# Shaping an antibody to a TfoX C-terminal domain

How does an antibody grip a surface where charged side chains, exposed backbone and hydrophobic patches lie side by side? Burying the hydrophobic parts is favorable, but polar groups that lose water need new partners. That is the problem posed by the TfoX C-terminal domain-containing protein from Arsenicicoccus.

Target: MTAESNHAKDVDKVSGSRARVEALPNIGPKLAAALRAVGVPDAETLRQRGSEAVWRDMREQGLFDDATSLQALEGAVRGVRWHDLDRGLRARLVEIATDPDHENGFAADAG

Starting antibody Fv: VH: QVQLVQSGAEVKKPGASVKVSCKAFGYTFTRFAMHWVRQAPGQGLEWVGWIIPKYGGTNYAQKFQGRVTMTRDTSISTAYMELSRLRSDDTAVYYCARNEYIGGIPIPAGYWGQGTMVTVSS VL: DIQMTQSPSSVSASVGDRVTIACRASQSVGKKLNWYQQRPGKAPQLLIYAASNLASGVPSRFSGSGSGTDFTLTINSLQPEDFATYYCQQSSFFTETFGGGTKLEIK

Folding the sequences together gives this model.
């Protein structure tokens, strides 16, 4: 397959790059900047890595660590506003975000 | 044990550039963000920016946008801060400081290097 | 950027006194407020993290309190080794900002 087979109509849609994370629901300028800082510049990368893995990277680096940001990322992956996520899923994401000591204590490497 | 060892003092003229290094020991360099903070003689602490060594992503304080570049070489566990178009008011001690995570709580400046004095004078 | 205001800029006190230092953020930082002690000629050292948690090895005469925009560092029973400058720092988000510092002088 060659990219040129789709070139005529898709140039304007994919010109220069994949869809930026700002094009996703729930992703404002600050969250988009944090995503780039942890190596997630576009929607495809976010979907591939998944919301939780990206959120843990951001949290480990001191960028975002709250339940709302995790829900925002999961909504972005699914293409929905985070308030529209299934109530059970939202509860699980909140639980993940509120148990940081266990995950951070293991990940902390002080030598 | 965690240790950050910075390059030696620099004397520069206005208009020049300076590049300060910070070599990390005692931990996995790519796991933690590295911050840069400066302190002019007799003055307070001023955040310059951070770099995420794993990905190379950076963020700079607005005051330094356009004049500072932070990089790293993961093969030698070393972070760098380069400041260009130096002015006399850039005279300061420049510290690298490692991000830390204590009890699930992120701390931007948990471990500090010894500081590098940069003097800018005619 | 979030502005951090410390007061007072300096204070003189005697050994045994209680000293209180205030820090105010221009917008809420929740509990993401840290305190550093810097002795003359040395790099800063973490003293308190997340508003109220003592860093390892910090004597219990130090305490921190507050949330949102208003924070306080208290030193009970001041000791001669507490002569230093104290800085608050917000870490709520993406960037960090230091307060202007409070120089503590022991009479």
């Amino acid at each position: 397959m060659t990219a040129e087979s789709n070139h005529a109509k898709d140039v304007d849609k994919v010109s220069g790059s994949r869809a930026r994370v700002e094009a996703l629901p729930n992703i404002g300028p600050k969250l988009a900047a944090a995503l780039r800082a942890v190596g997630v510049p576009d929607a495809e990368t976010l979907r591939q890595r998944g919301s939780e893995a990206v959120w843990r990277d951001m949290r480990e680096q001191g960028l975002f660590d709250d339940a709302t940001s995790l829900q925002a990322l999961e909504g972005a992956v699914r293409g929905v506003r985070w308030h529209d996520l299934d109530r059970g899923l939202r509860a699980r994401l909140v639980e993940i975000a509120t148990d940081p000591d266990h995950e951070n204590g293991f990940a902390a490497d002080a030598g | 044990q965690v240790q950050l060892v910075q390059s030696g003092a620099e004397v520069k003229k206005p208009g020049a550039s300076v590049k300060v290094s910070c070599k990390a020991f005692g931990y996995t360099f790519t796991r933690f963000a590295m911050h840069w903070v400066r302190q002019a003689p007799g003055q307070g602490l001023e955040w310059v920016g951070w770099i995420i060594p794993k990905y190379g992503g950076t963020n700079y304080a607005q005051k330094f946008q356009g004049r500072v570049t932070m990089t790293r070489d993961t093969s030698i566990s070393t972070a760098y801060m380069e400041l260009s178009r130096l002015r006399s008011d850039d005279t300061a001690v420049y510290y690298c400081a490692r991000n830390e995570y204590i009890g699930g709580i992120p701390i931007p400046a948990g471990y500090w290097g010894q500081g590098t004095m940069v003097t800018v004078s005619s | 950027d979030i502005q951090m205001t410390q007061s007072p800029s300096s204070v003189s006190a005697s050994v045994g006194d209680r000293v209180t230092i205030a820090c105010r953020a221009s917008q809420s930082v929740g509990k993401k407020l840290n305190w550093y002690q810097q002795r003359p000629g040395k790099a800063p050292q973490l003293l308190i993290y997340a508003a109220s948690n003592l860093a390892s090895g910090v004597p219990s005469r130090f305490s921190g309190s507050g949330s949102g925009t208003d924070f306080t560092l208290t030193i009970n029973s001041l000791q001669p080794e507490d002569f230093a400058t104290y800085y608050c720092q917000q870490s709520s988000f993406f960037t960090e900002t230091f307060g202007g510092g409070t120089k503590l002088e022991i009479k």

All structures and binding outcomes here are computed rather than measured. Numbering runs sequentially along each chain, without an antibody numbering scheme. Binder residues are marked heavy or light, and all others belong to the target.

## Trial 1: heavy p.Trp50Tyr/p.Gly104Glu

Q: Heavy Trp50 rests against Ala37 and Leu63, and the backbone of heavy Gly104 hydrogen-bonds to Arg59. Suppose both mutations were present. Would the antibody become a poorer binder?

A: Yes, it is predicted to be poorer, and the start remains the current lead. No reliable pose emerges. A smaller ring may cover less hydrophobic surface, or the loop may need glycine's flexibility.

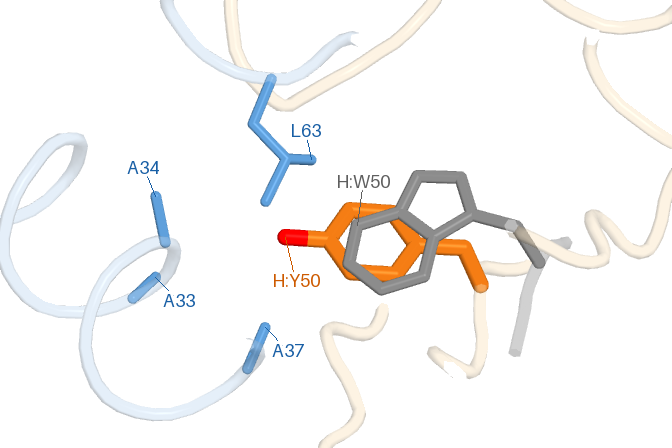
Heavy p.Trp50Tyr, with the old side chain gray, the new one orange, and target Ala33, Ala34, Ala37 and Leu63 blue. In every panel, a dashed line is a polar contact in that particular model; only those that persist from model to model count as bonds in the text.

## Trial 2: heavy p.Gly57Trp/p.Tyr101Gln

Q: Heavy Gly57 grazes Ala37, while heavy Tyr101 lies against Arg59 and hydrogen-bonds to it. Do these mutations leave the target bound more firmly?

A: No, far less firmly in the prediction, and both are dropped. The variant cannot be placed with confidence. Tryptophan may crowd Ala37, though losing the ring beside Arg59 could also matter.

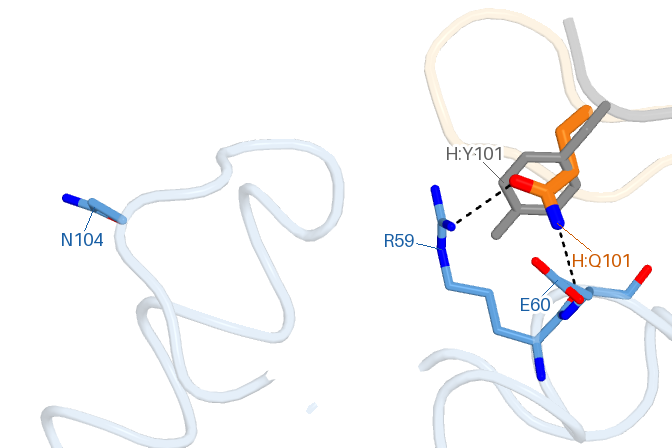
Heavy p.Tyr101Gln with target Arg59, Glu60 and Asn104.

## Trial 3: heavy p.Gly57Ser/p.Gly103Arg

Q: Heavy Gly57 only brushes Ala37, and heavy Gly103 has no steady partner. Would you expect these mutations to loosen the hold?

A: No, the predicted hold tightens, making this the current lead. Heavy Ser57 nestles against Ala37 and hydrogen-bonds to its backbone. Heavy Lys54 gains a salt bridge to Asp57, and heavy Tyr55 settles against Asp57 but loses its bond to Arg49. Since heavy Arg103 finds no lasting contact, the small hydroxyl side chain is the likelier contributor, although neither mutation is tested alone.

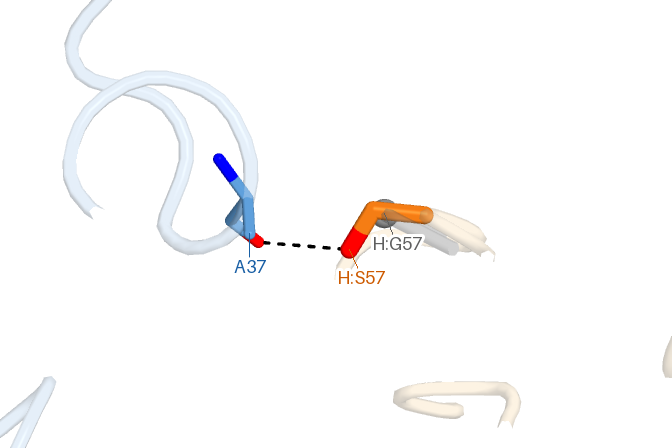
Heavy p.Gly57Ser with target Ala37.

## Trial 4: heavy p.Tyr55Arg/p.Arg98Tyr

Q: Heavy Tyr55 covers Val38, Gly39 and Asp57, hydrogen-bonding to the last, while heavy Arg98 skims Asp109. Does this pair tend to improve or spoil binding?

A: It spoils predicted binding badly and is discarded. With no trustworthy pose, the cause is uncertain, but flexible arginine may be a poor substitute for a flat ring.

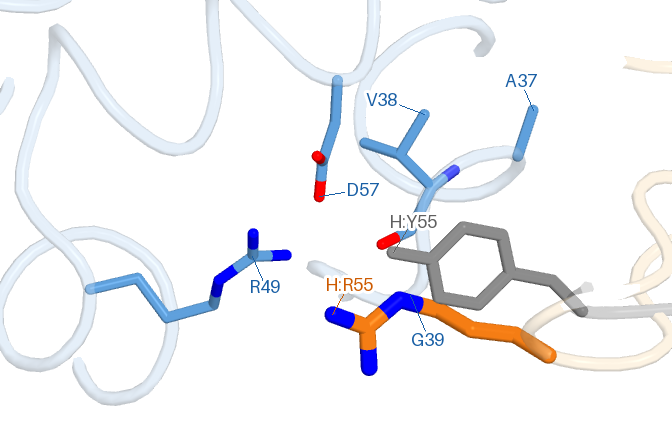
Heavy p.Tyr55Arg with target Val38, Gly39, Arg49 and Asp57.

## Trial 5: heavy p.Tyr101Leu/p.Pro106Ala

Q: In the current lead, heavy Tyr101 leans on Glu60 and hydrogen-bonds to its backbone, and heavy Pro106 sits against Gly62. Does this variant represent an improvement?

A: Yes, a predicted improvement, and both mutations are kept. The pose shifts: heavy Leu101 meets Arg59, the heavy Ala106 backbone hydrogen-bonds to Asp65, and heavy Thr30 and heavy Ala33 gain contacts with Gln61. Replacing proline frees a backbone NH, plausibly allowing the Asp65 bond, while leucine may suit the hydrocarbon stretch of Arg59.

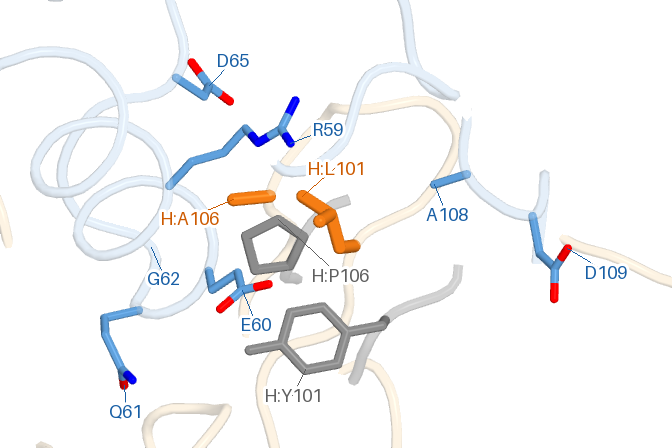
Heavy p.Tyr101Leu/p.Pro106Ala with target Arg59, Glu60, Gln61, Gly62 and Asp65.

## Trial 6: heavy p.Arg31His/p.Tyr55Asn

Q: Heavy Arg31 forms a salt bridge with Glu60 and a backbone hydrogen bond to Gln61. Heavy Tyr55 now hydrogen-bonds to Arg49, Asp57 and the Val38 backbone. Suppose both were mutated. Would binding be poorer?

A: Yes, far poorer by prediction, so the current lead stands. Heavy His31 keeps only the Gln61 bond, and heavy Asn55 bonds to the Ala37 backbone instead. Asparagine seems too short to reach tyrosine's partners.

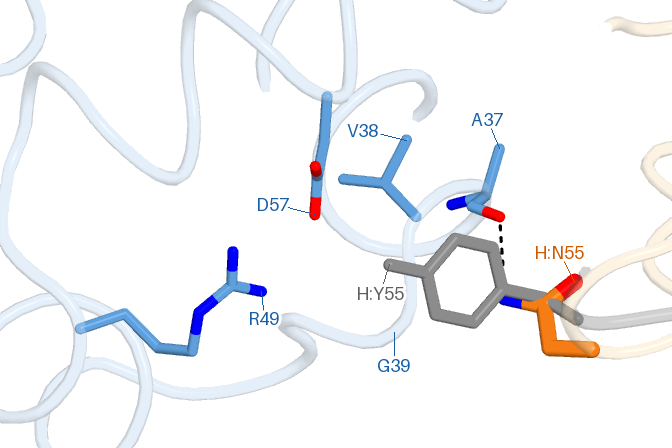
Heavy p.Tyr55Asn with target Ala37, Val38, Arg49 and Asp57.

## Trial 7: heavy p.Pro53His/p.Tyr55Leu

Q: Heavy Pro53 just reaches Gln61, while heavy Tyr55 spans Val38, Gly39, Arg49 and Asp57. Is the target held more firmly after these mutations?

A: No, less firmly in the model, and neither is kept. Heavy His53 has no stable contact, heavy Leu55 touches only Val38, and heavy Ile52 loses Ala37. Hydrophobic bulk apparently cannot replace a ring bearing a hydroxyl, though removing proline may also unsettle the loop.

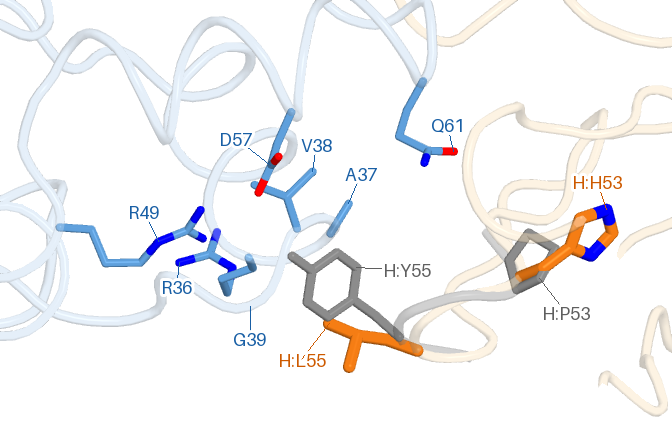
Heavy p.Pro53His/p.Tyr55Leu with target Ala37, Val38, Arg49, Asp57 and Gln61.

## Trial 8: heavy p.Arg31Asp/p.Phe32His and light p.Asn53Ser/p.Ser92Phe

Q: Heavy Arg31 pairs with Glu60 and bonds to Gln61, and heavy Phe32 grazes both. Light Asn53 and light Ser92 lack steady contacts. Would you expect these mutations to loosen the hold?

A: No, the computed hold tightens, and all four enter the current lead. The light Phe92 backbone hydrogen-bonds to Lys30, and heavy Ala106 now rests on Gly62. Heavy His32 remains marginal and light Ser53 unengaged. Heavy Asp31 keeps the backbone bond to Gln61 but puts a negative charge beside Glu60. The gains may outweigh that repulsion, but the contacts do not fully explain the result.

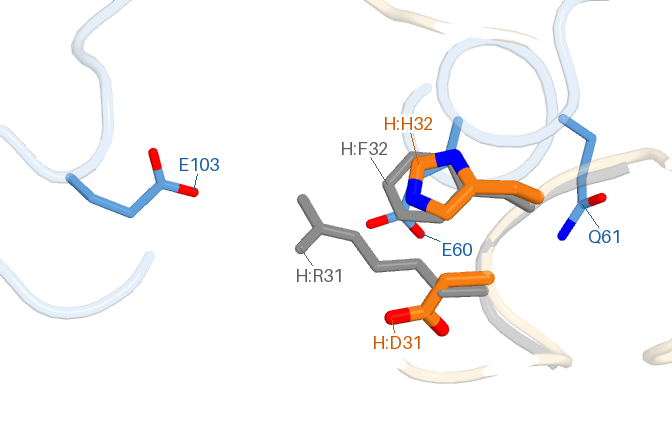
Heavy p.Arg31Asp/p.Phe32His with target Glu60, Gln61 and Glu103.

## Trial 9: heavy p.Ala33Asp/p.Asn99Asp/p.Ile105Val and light p.Phe94Asn

Q: Heavy Ala33 holds Gln61, heavy Asn99 hydrogen-bonds to the Glu60 and Gln61 backbone, and heavy Ile105 brushes Asp65. Light Phe94 lies among Lys30, Ala34, Leu63 and Phe64. Do these mutations improve or spoil binding?

A: They severely spoil predicted binding and are dropped. No dependable pose results. Plausible causes include new acids near Glu60 and the loss of a ring from the hydrophobic patch.

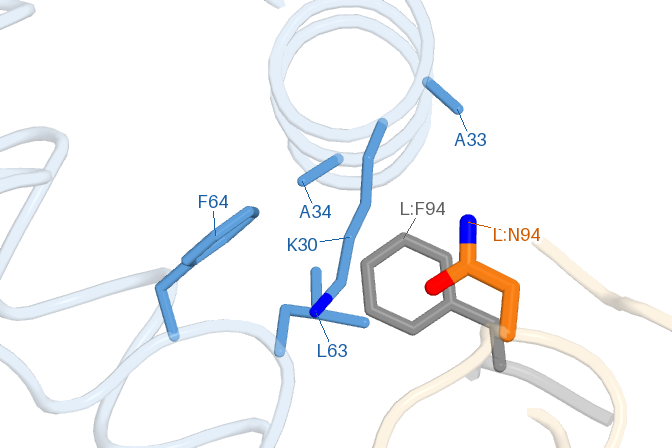
Light p.Phe94Asn laid onto the earlier design's pose, with target Lys30, Ala34, Leu63 and Phe64.

## Trial 10: heavy p.Ile52Tyr and light p.Phe94Gln

Q: Heavy Ile52 fits against Ala37, Gln61 and Leu63, and light Phe94 covers the patch around Leu63 and Phe64. Is this variant an improvement?

A: No, it is a large predicted regression and is set aside. Its placement is uncertain. Tyrosine may be too bulky for isoleucine's space, and glutamine, like asparagine, may be too polar for the patch.

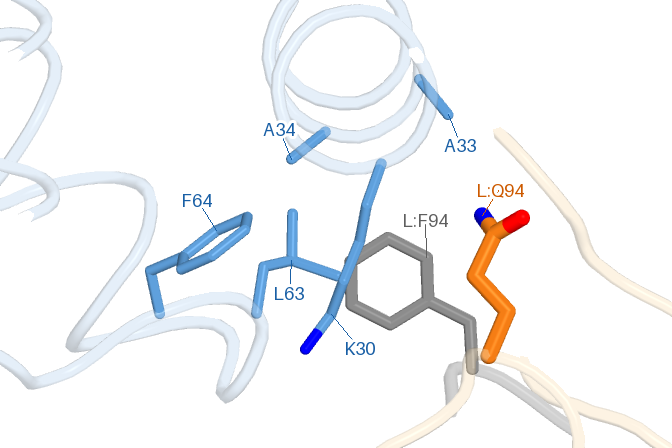
Light p.Phe94Gln laid onto the earlier design's pose, with target Lys30, Ala34, Leu63 and Phe64.

## Trial 11: heavy p.Asp31Arg/p.Ile52Gln

Q: Heavy Asp31 sits against Glu60 and bonds to Gln61, while heavy Ile52 touches Ala37, Gln61 and Leu63. Suppose these mutations were present. Would the binder be poorer?

A: Yes, much poorer as modelled, so the current lead stays. Heavy Arg31 regains the Glu60 salt bridge and touches Glu103, but the pose shifts, and both it and heavy Asn99 lose their bonds to Gln61. Heavy Gln52 retains only Gln61. The restored charge pair seemingly cannot offset the lost packing and hydrogen bonds.

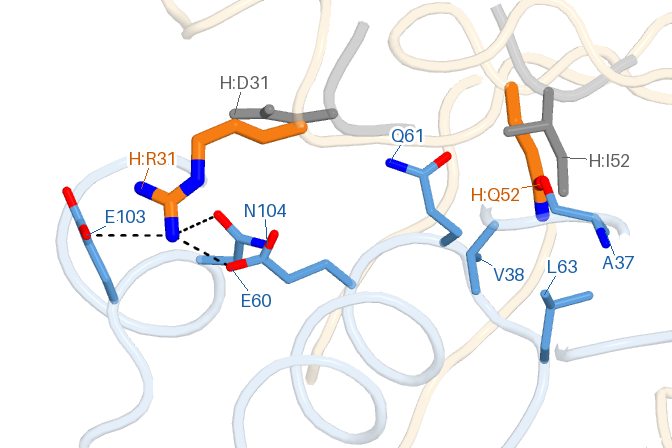
Heavy p.Asp31Arg/p.Ile52Gln with target Ala37, Glu60, Gln61, Leu63 and Glu103.

## Trial 12: heavy p.Lys54Tyr/p.Ser57Trp

Q: Heavy Lys54 forms a salt bridge with target Asp57, and heavy Ser57 hydrogen-bonds to the Ala37 backbone. Do two aromatic replacements leave the target bound more firmly?

A: No, far less firmly by prediction, and both are rejected. There is no convincing pose. Tyrosine cannot form the salt bridge, and tryptophan may again be too large beside Ala37.

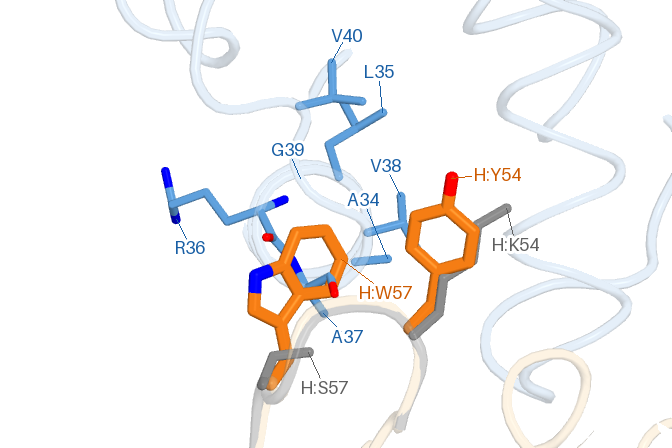
Heavy p.Lys54Tyr/p.Ser57Trp laid onto the earlier design's pose, with target Ala34 through Val40.

## Trial 13: heavy p.Thr30Gln/p.Tyr55Lys

Q: The heavy Thr30 backbone hydrogen-bonds to Gln61, and heavy Tyr55 bonds to Val38, Arg49 and Asp57. Would you expect this pair to loosen the hold?

A: Yes, the predicted hold loosens greatly, and the pair is dropped. Heavy Gln30 preserves the backbone bond. Heavy Lys55 lies along Val38 and Gly39 but makes none of tyrosine's hydrogen bonds, the likelier source of the loss.

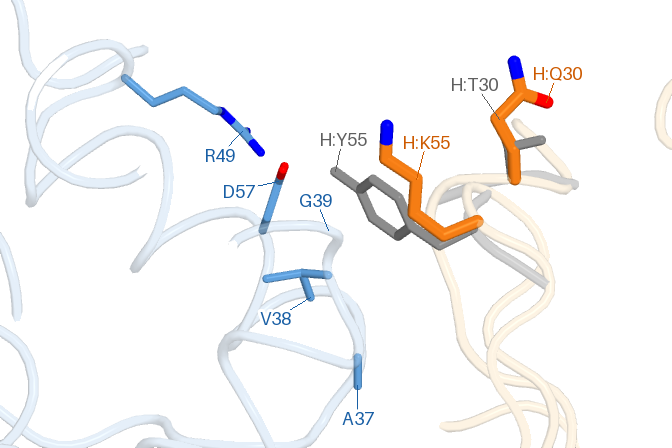
Heavy p.Thr30Gln/p.Tyr55Lys with target Val38, Gly39, Arg49 and Asp57.

## Trial 14: heavy p.Tyr55Ser/p.Ala106Gly

Q: Heavy Tyr55 reaches across Val38 and Gly39 to Arg49 and Asp57. Heavy Ala106 touches Gly62 and bonds to Asp65. Does shrinking both improve or spoil binding?

A: It sharply spoils computed binding, leaving the current lead in place. The pose is unresolved. Serine's hydroxyl probably falls short of tyrosine's partners, and glycine may make the loop too mobile.

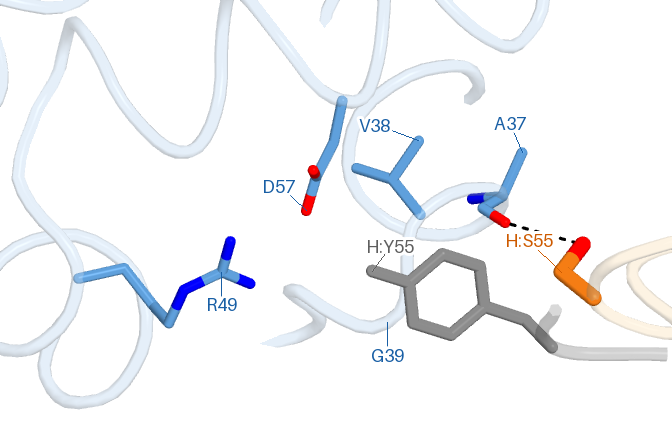
Heavy p.Tyr55Ser with target Val38, Gly39, Arg49 and Asp57.

## Trial 15: heavy p.Lys54Arg/p.Arg103Gly

Q: Heavy Lys54 pairs with Asp57, while heavy Arg103 scarcely reaches Pro100. Does this variant represent an improvement?

A: No; predicted binding is about the same, and the current lead is retained. Heavy Arg54 keeps the salt bridge, and heavy Gly103 merely grazes Phe106. Either positive side chain seems to satisfy Asp57, and heavy Arg103 probably adds little.

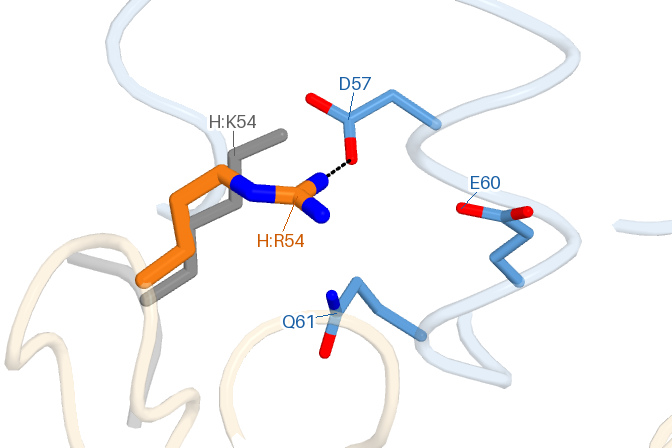
Heavy p.Lys54Arg with target Asp57, Glu60 and Gln61.

## The resulting design and what the target wants

The best design comes from trial 8 and is predicted to bind far better than the start, with a confidently modelled interface. It carries heavy p.Arg31Asp/p.Phe32His/p.Gly57Ser/p.Tyr101Leu/p.Gly103Arg/p.Pro106Ala and light p.Asn53Ser/p.Ser92Phe.

Final sequence: VH: QVQLVQSGAEVKKPGASVKVSCKAFGYTFTDHAMHWVRQAPGQGLEWVGWIIPKYGSTNYAQKFQGRVTMTRDTSISTAYMELSRLRSDDTAVYYCARNELIRGIAIPAGYWGQGTMVTVSS VL: DIQMTQSPSSVSASVGDRVTIACRASQSVGKKLNWYQQRPGKAPQLLIYAASSLASGVPSRFSGSGSGTDFTLTINSLQPEDFATYYCQQSFFFTETFGGGTKLEIK

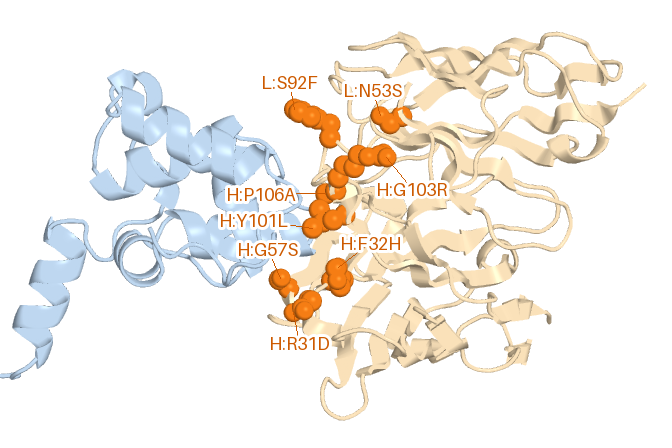
The final complex, with the target pale blue, the binder pale orange, and side chains that differ from the start as orange spheres.

Because mutations always come in groups, each position's preference is an inference. The predictions most consistently favor heavy Tyr55, whose ring covers Val38 and Gly39 while its hydroxyl reaches polar partners. Nearby, they favor lysine or arginine at heavy 54 for Asp57, and a small hydrogen-bonding side chain at heavy 57 for Ala37. Around Leu63, they favor hydrophobic cover from heavy Trp50, heavy Ile52 and light Phe94.

Backbone bonds carry much of the remaining interface: heavy 30, 31 and 33 engage Gln61, heavy Ala106 engages Asp65, and light Phe92 engages Lys30. Heavy Asn99 bonds to the target's backbone, heavy Leu101 rests on Arg59, and light Lys32 pairs with Asp65. A salt bridge to Glu60 appears dispensable.

The predictions disfavor replacing heavy Tyr55, putting tryptophan at heavy 57, or introducing polar side chains at heavy 52 or light 94.